The target, an EF-Tu/IF-2/RF-3 family GTPase from Gammaproteobacteria: PERVIDKPFLLPIEDVFSISGRGTVVTGRVERGIIKVGEEVEIVGIKETQKSTCTGVEMFRKLLDEGRAGENVGVLLRGIKREEIERGQVLAKPGTIKPHTKFESEVYI

The starting binder, a nanobody: QVQLQESGGGLVQPGGSLRLSCAASGSTFILLYMGWYRQVPGKERELVATITSNGRIEFADSARGRFTISRGNAKNTVYLQMNNLKPEDTAVYYCWSLESLFAKHDTWGQGTQVTVSS

Structure prediction before any mutation:
Amino acid sequence: PERVIDKPFLLPIEDVFSISGRGTVVTGRVERGIIKVGEEVEIVGIKETQKSTCTGVEMFRKLLDEGRAGENVGVLLRGIKREEIERGQVLAKPGTIKPHTKFESEVYI
Amino acid sequence: QVQLQESGGGLVQPGGSLRLSCAASGSTFILLYMGWYRQVPGKERELVATITSNGRIEFADSARGRFTISRGNAKNTVYLQMNNLKPEDTAVYYCWSLESLFAKHDTWGQGTQVTVSS
């Protein structure tokens, strides 16, 4: 059977804040898959889907090259403002979540 | 509270080099992110380069190939070697640091002037 870590990356966003010299940080627990520094992500749900690049992953004052399913991480995003992201959206592997179909039914529960 | 002290700015001729240094104080932890930004009067502060405690480096396009960045983790120091300087590199250069993403607040130095002129 497919392990949760082998599924496409998904991270439900718990908190969002801005760091003036660096950009926007989102935090949450990785629900499935892996996010690696340098990878493109989509911000999906509530609003029109946006793209960004992960430029940092961190867990409790520890730099990581990647965030894996089950981990609570902070993810640094390039070129996106705090106001453009909100709690209730997800970070996802590009092309794997549609806003009106899968995301809404998964959040329902 | 983290405090940052820059040094090494000054006046240099086009084509010359400068080495900027920054030392952090007030932290008992290695700062996970350190770097350099610059600002020309009337413009927004812009990235020059950043480096993480594990050596991951990011450069602005304008700096790539001419500048190098390095750091000393034990003392939370960061250095910017600027080579082949051009008049458009003239700016106030600010040391920048972020203890961690979860700290939510970055820290800035007071700035050091770099002037590239004949």

The site lay mostly on β-strands, where the target's Ile19, Val25, Gly74 and Leu76 formed a nonpolar surface beside its Glu58. Target loops added Arg22, Arg61 and Leu63. Numbering is sequential along each chain, with no antibody scheme, and both chains have a Glu58. Nothing here was measured: every structure and outcome was predicted by a model.

## Candidate 1: position 58

The first mutation put isoleucine in place of the binder's Glu58, a CDR2 residue that formed a salt bridge with target Arg22. The predicted effect was negative, so the starting design remained the baseline, the best design so far. Isoleucine hardly reached Arg22, and binder Arg56 lost a hydrogen bond to the backbone of target Leu64. Giving up the charge pair was the likely cost.

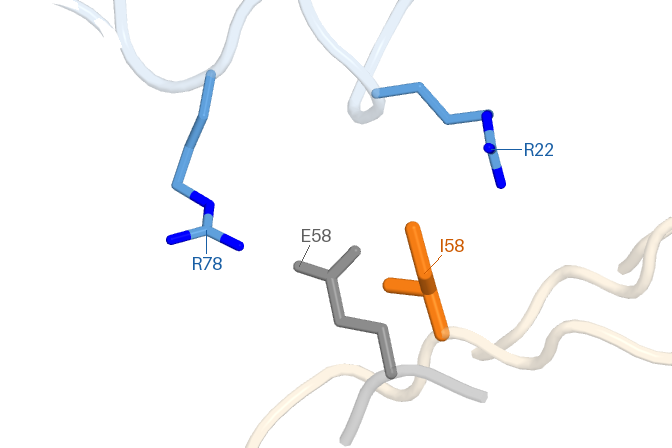
Isoleucine (orange) in place of binder Glu58 (gray), with target Arg22 and Arg78 (blue). Throughout, dashed lines are the polar contacts of just the one model drawn; only those that persist from model to model count as bonds in the text.

## Candidate 2: position 58

Next came methionine in place of binder Glu58, the same partner of target Arg22. This was expected to reduce affinity, and it was dropped. Methionine did lie against Arg22, which suggested that nonpolar contact was a poor substitute for an opposite charge.

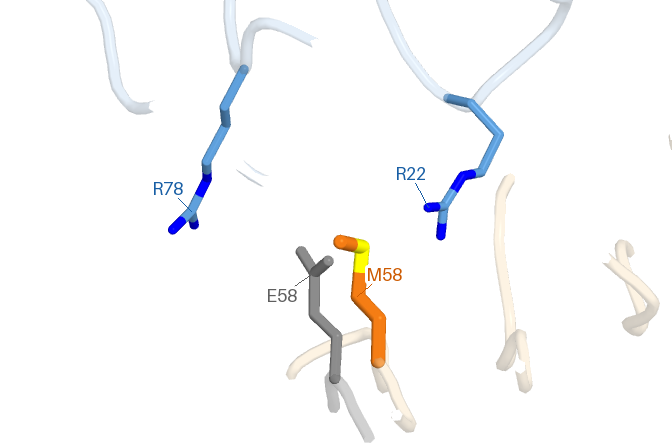
Methionine in place of binder Glu58, with target Arg22 and Arg78.

## Candidate 3: position 52

This candidate had isoleucine in place of Thr52, a CDR2 residue resting on target Leu63. By the model, it was less likely to bind than the baseline. Its placement on the target was uncertain, so contacts could not explain the result.

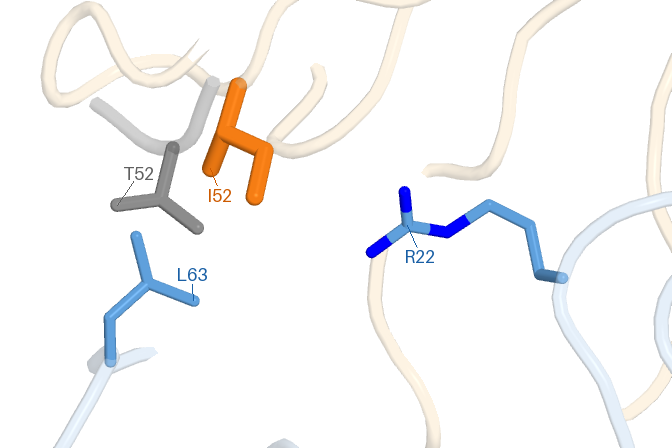
Isoleucine in place of binder Thr52, with target Arg22 and Leu63.

## Candidate 4: position 98

In CDR3, phenylalanine went in place of Leu98, which touched target Ile19. The predicted effect was strongly negative, and the baseline stood. The model found no reliable binding arrangement. Both residues are hydrophobic, so the ring's size or shape may have been at fault.

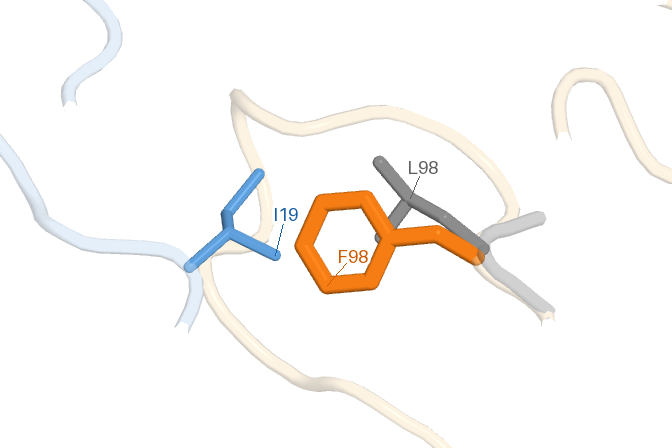
Phenylalanine in place of binder Leu98, overlaid on the earlier design's pose, with target Ile19.

## Candidate 5: position 101

Tyrosine was tried in place of Leu101 in CDR3. The leucine sat against target Val25, Glu58 and Leu76, and its backbone hydrogen-bonded to that glutamate. The candidate was far less likely to bind, by the model, and was discarded. No dependable pose emerged, but a hydroxyl can be costly to bury against nonpolar side chains.

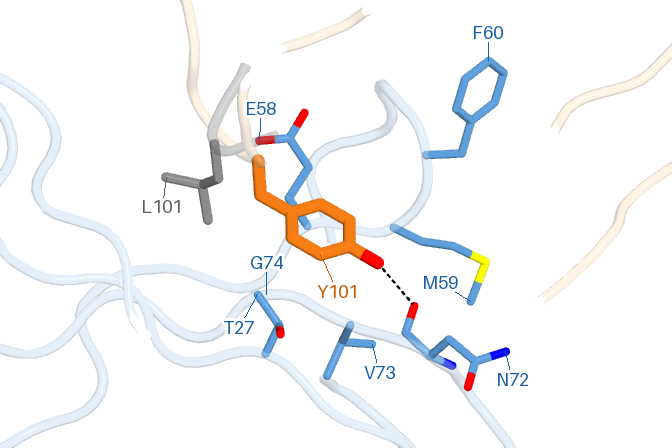
Tyrosine in place of binder Leu101, with target Thr27, Glu58, Met59, Phe60, Asn72, Val73 and Gly74.

## Candidate 6: positions 29 and 101

Two mutations came together: glutamine in place of Phe29, which touched target Arg61 from CDR1, and phenylalanine in place of binder Leu101, on target Val25, Glu58 and Leu76. The pair was expected to enhance affinity and became the baseline.

Gln29 still touched Arg61. Phe101 kept the leucine's contacts and added target Ile19 and Gly74. A ring without tyrosine's hydroxyl plausibly covered this nonpolar surface better, although neither mutation was tested alone, so neither could take the credit.

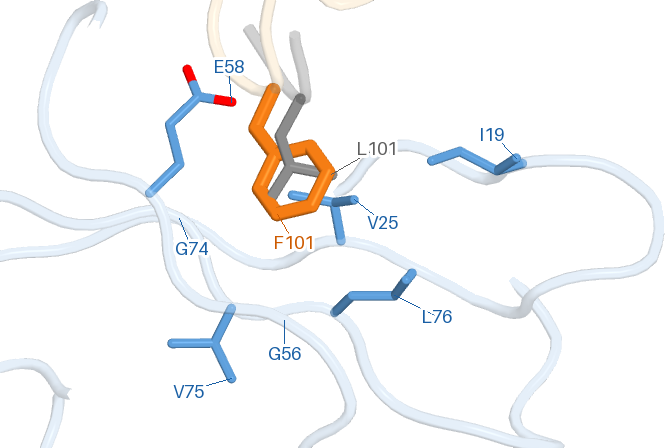
Phenylalanine in place of binder Leu101, with target Ile19, Val25, Glu58, Gly74 and Leu76 among the residues drawn.

## Candidate 7: position 32

Serine went in place of Leu32, a CDR1 residue that contacted target Glu58, Arg61 and Leu63. The predicted effect was negative, and leucine stayed. Serine retained only the Leu63 contact, while neighbouring binder Tyr33 lost its hydrogen bond and packing with target Glu58. The smaller side chain seemed to loosen this part of the interface.

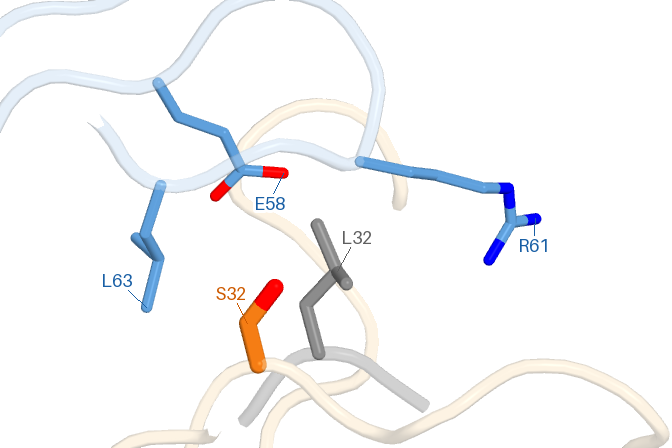
Serine in place of binder Leu32, with target Glu58, Arg61 and Leu63.

## Candidate 8: position 33

This candidate carried leucine in place of binder Tyr33, which hydrogen-bonded to target Glu58 and lay against both it and Leu63. The model rated it more likely to bind, making it the new baseline.

Leu33 only grazed target Arg22. Elsewhere, binder Leu47 met target Gly21 and binder Glu58 settled against Arg22, while binder Ser100 lost its hydrogen bond to target Glu58. These contacts did not clearly explain the gain, though removing the bulky ring may have let the binder sit differently.

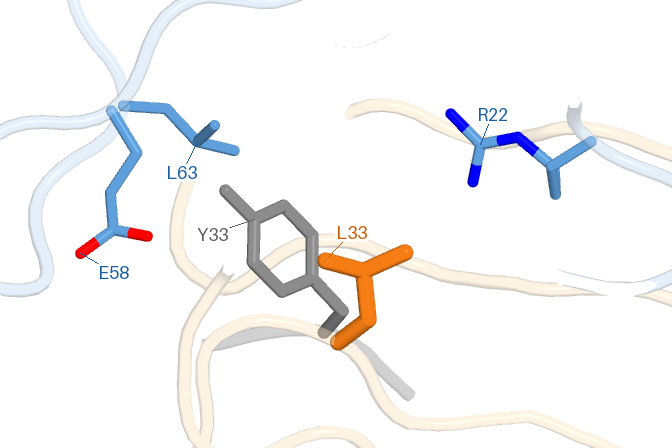
Leucine in place of binder Tyr33, with target Arg22, Glu58 and Leu63.

## Candidate 9: position 103

Serine was put in place of Ala103, a CDR3 residue with no lasting contact with the target. Predicted affinity was essentially unchanged, and alanine was kept. Serine found no regular partner either, which probably explained the indifference.

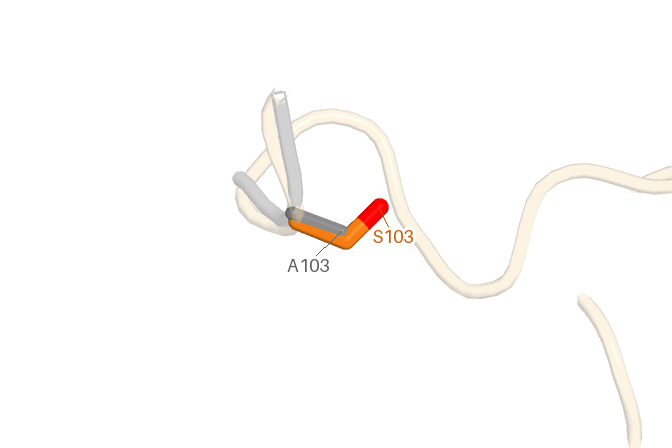
Serine in place of binder Ala103, with no target residue near enough to draw.

## Candidate 10: position 29

Glutamate went in place of binder Gln29, which in this baseline both touched and hydrogen-bonded to target Arg61. The predicted effect was neutral, so glutamine remained. Glutamate stayed against Arg61 but made neither that hydrogen bond nor a salt bridge. Bringing opposite charges close was apparently not enough to pair them.

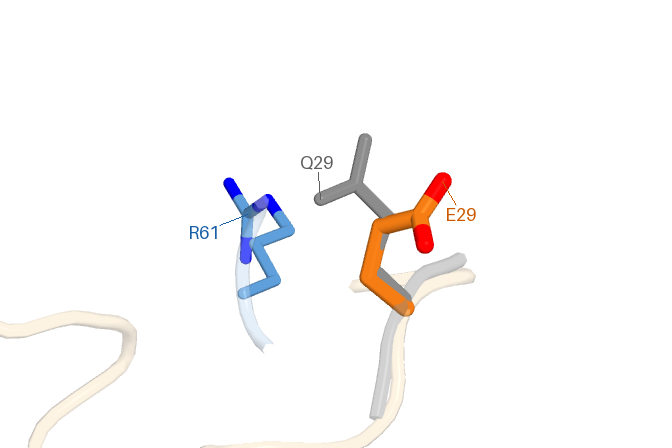
Glutamate in place of binder Gln29, with target Arg61.

## Candidate 11: positions 54 and 98

The binder received valine in place of Asn54, which touched target Leu63, and glutamine in place of Leu98, now against target Phe17 and Ile19. Together they were expected to reduce affinity sharply, and neither was kept.

Val54 preserved the Leu63 contact, but Gln98 held only Ile19, and binder Lys104 lost its salt bridge to target Asp15. A polar amide on a hydrophobic patch was a plausible cause, though the valine could not be cleared.

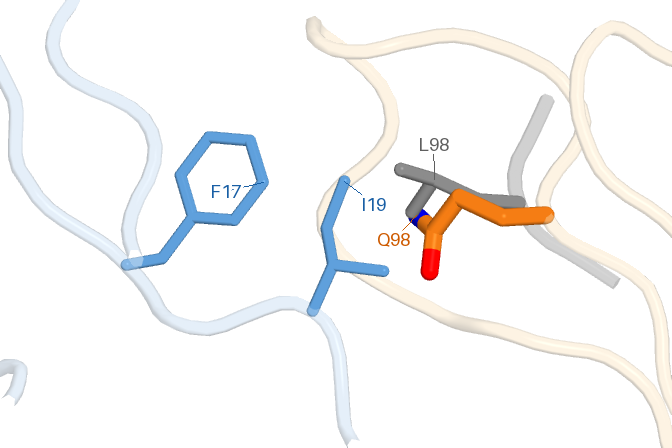
Glutamine in place of binder Leu98, with target Phe17 and Ile19.

## Candidate 12: positions 53 and 101

Here the binder had tyrosine in place of Ser53 and asparagine in place of Phe101. The serine had only brushed target Leu63, whereas the phenylalanine spanned target Val25, Glu58, Leu63, Gly74 and Leu76. By the model, this candidate was much less likely to bind than the baseline, and it could not be placed with confidence. Losing the ring's broad coverage seemed the likelier reason, but the added bulk at 53 may have contributed.

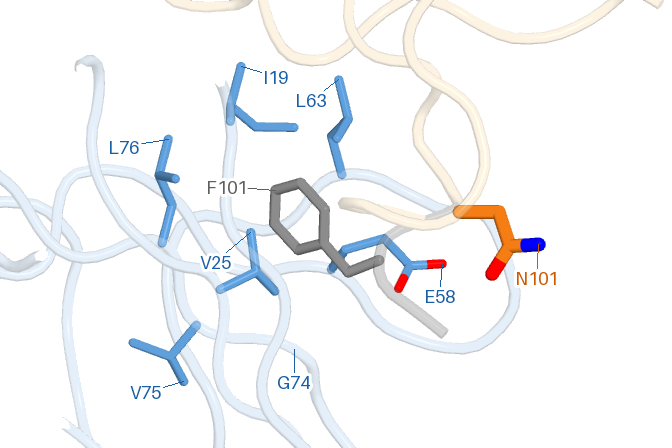
Asparagine in place of binder Phe101, with target Ile19, Val25, Glu58, Leu63, Gly74, Val75 and Leu76.

## Candidate 13: position 102

Tyrosine went in place of Phe102, a CDR3 residue lying on target Thr27, Glu58, Val73 and Gly74. The predicted effect was large and negative, leaving the baseline as it was. Tyrosine gained hydrogen bonds to the backbone of target Asn72 and Val73 but no longer packed against Val73 or Gly74. The new bonds probably failed to repay the lost packing and the cost of stripping water from the hydroxyl.

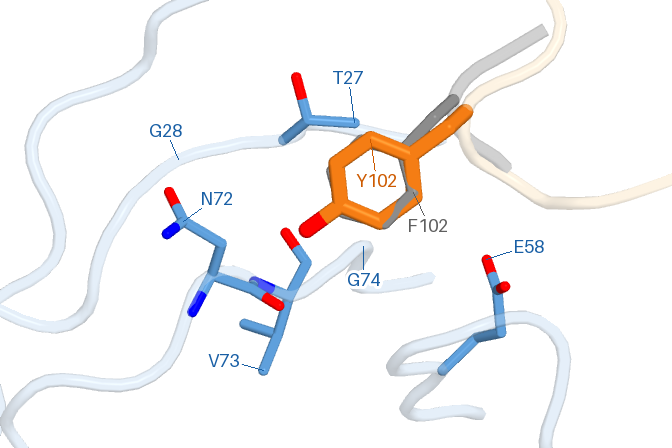
Tyrosine in place of binder Phe102, with target Thr27, Gly28, Glu58, Asn72, Val73 and Gly74.

## Candidate 14: position 32

Serine was again tried in place of binder Leu32, which now touched target Glu58 and Leu63. The mutation was expected to enhance affinity and was carried into the baseline.

Ser32 hydrogen-bonded to target Glu58, which it had not done in candidate 7. The two backgrounds differed only at binder position 33, so the value of serine depended on its neighbour. Replacing Tyr33 had perhaps freed the target's glutamate to accept a new donor.

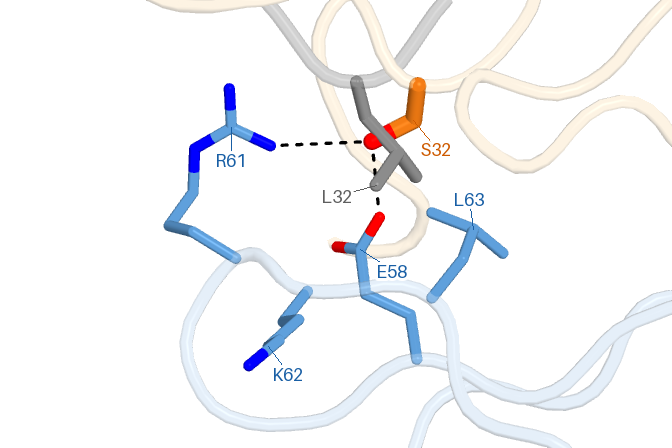
Serine in place of binder Leu32, with target Glu58, Arg61, Lys62 and Leu63.

## Candidate 15: position 102

This candidate had lysine in place of binder Phe102, whose ring covered target Thr27, Val73 and Gly74. The model made it far less likely to bind, and phenylalanine stayed. Lysine made only glancing contact with target Thr27, Glu58 and Asn72. As with tyrosine, a more polar side chain seemed unable to reproduce the plain ring's fit.

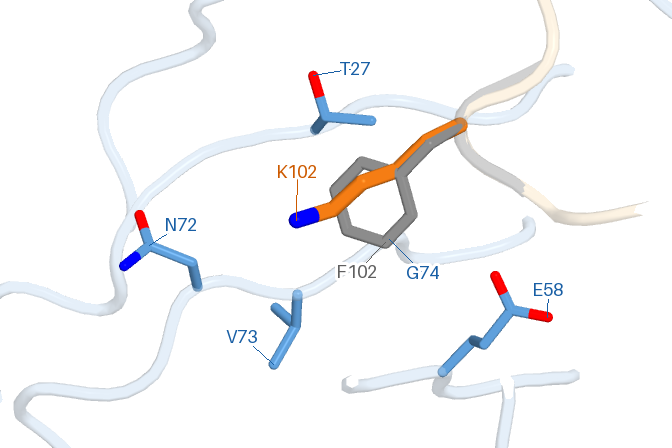
Lysine in place of binder Phe102, with target Thr27, Glu58, Asn72, Val73 and Gly74.

## Candidate 16: position 32

Aspartate went in place of binder Ser32, the hydrogen-bond partner of target Glu58. It was expected to reduce affinity greatly and was not adopted. The binding geometry was too uncertain to read, but trading a donor for a negative charge beside a glutamate would probably cause repulsion.

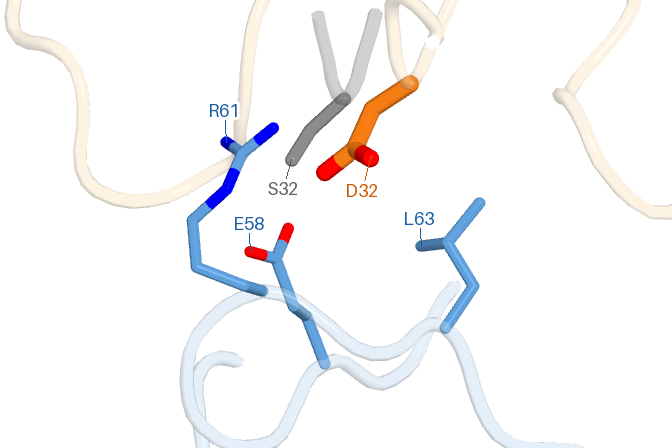
Aspartate in place of binder Ser32, with target Glu58, Arg61 and Leu63.

## The resulting design

The best design overall was candidate 14: QVQLQESGGGLVQPGGSLRLSCAASGSTQILSLMGWYRQVPGKERELVATITSNGRIEFADSARGRFTISRGNAKNTVYLQMNNLKPEDTAVYYCWSLESFFAKHDTWGQGTQVTVSS

It carried glutamine in place of Phe29, serine in place of Leu32, leucine in place of Tyr33 and phenylalanine in place of Leu101. By the model, it was far more likely to bind than the starting nanobody, and its interface was predicted with confidence.

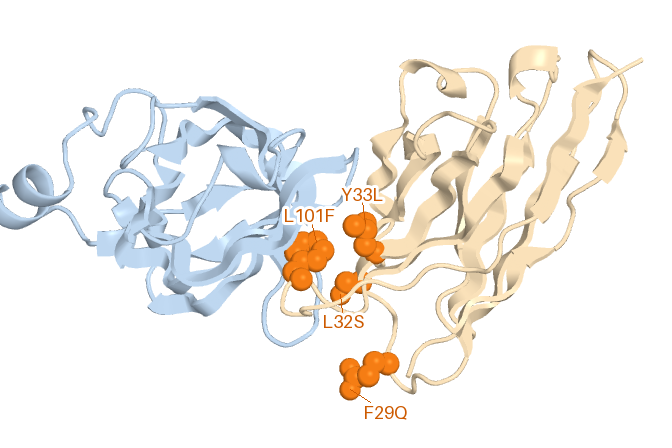
The whole final complex, with the target pale blue, the binder pale orange and the side chains that differ from the start as orange spheres.

## What the predictions favored

The predictions favored a hydrophobic CDR3 core: Phe101 across target Val25, Leu63, Gly74 and Leu76, Phe102 on target Thr27, Val73 and Gly74, and Leu98 against target Phe17. Polar pairs surrounded it. Binder Glu58 lay against target Arg22 and finished in a salt bridge with Arg78, while binder Arg56 and Lys104, never varied, paired with target Asp65 and Asp15. In CDR1, a small neutral donor at 32 suited target Glu58 when position 33 held leucine rather than tyrosine. Binder position 29 accepted glutamine or glutamate, and 103 alanine or serine.

The predictions argued against hydroxyls or other polar groups at binder positions 101 and 102, an aromatic ring or probably an amide at 98, isoleucine at 52, nonpolar replacements for the acid at 58, and a negative charge at 32.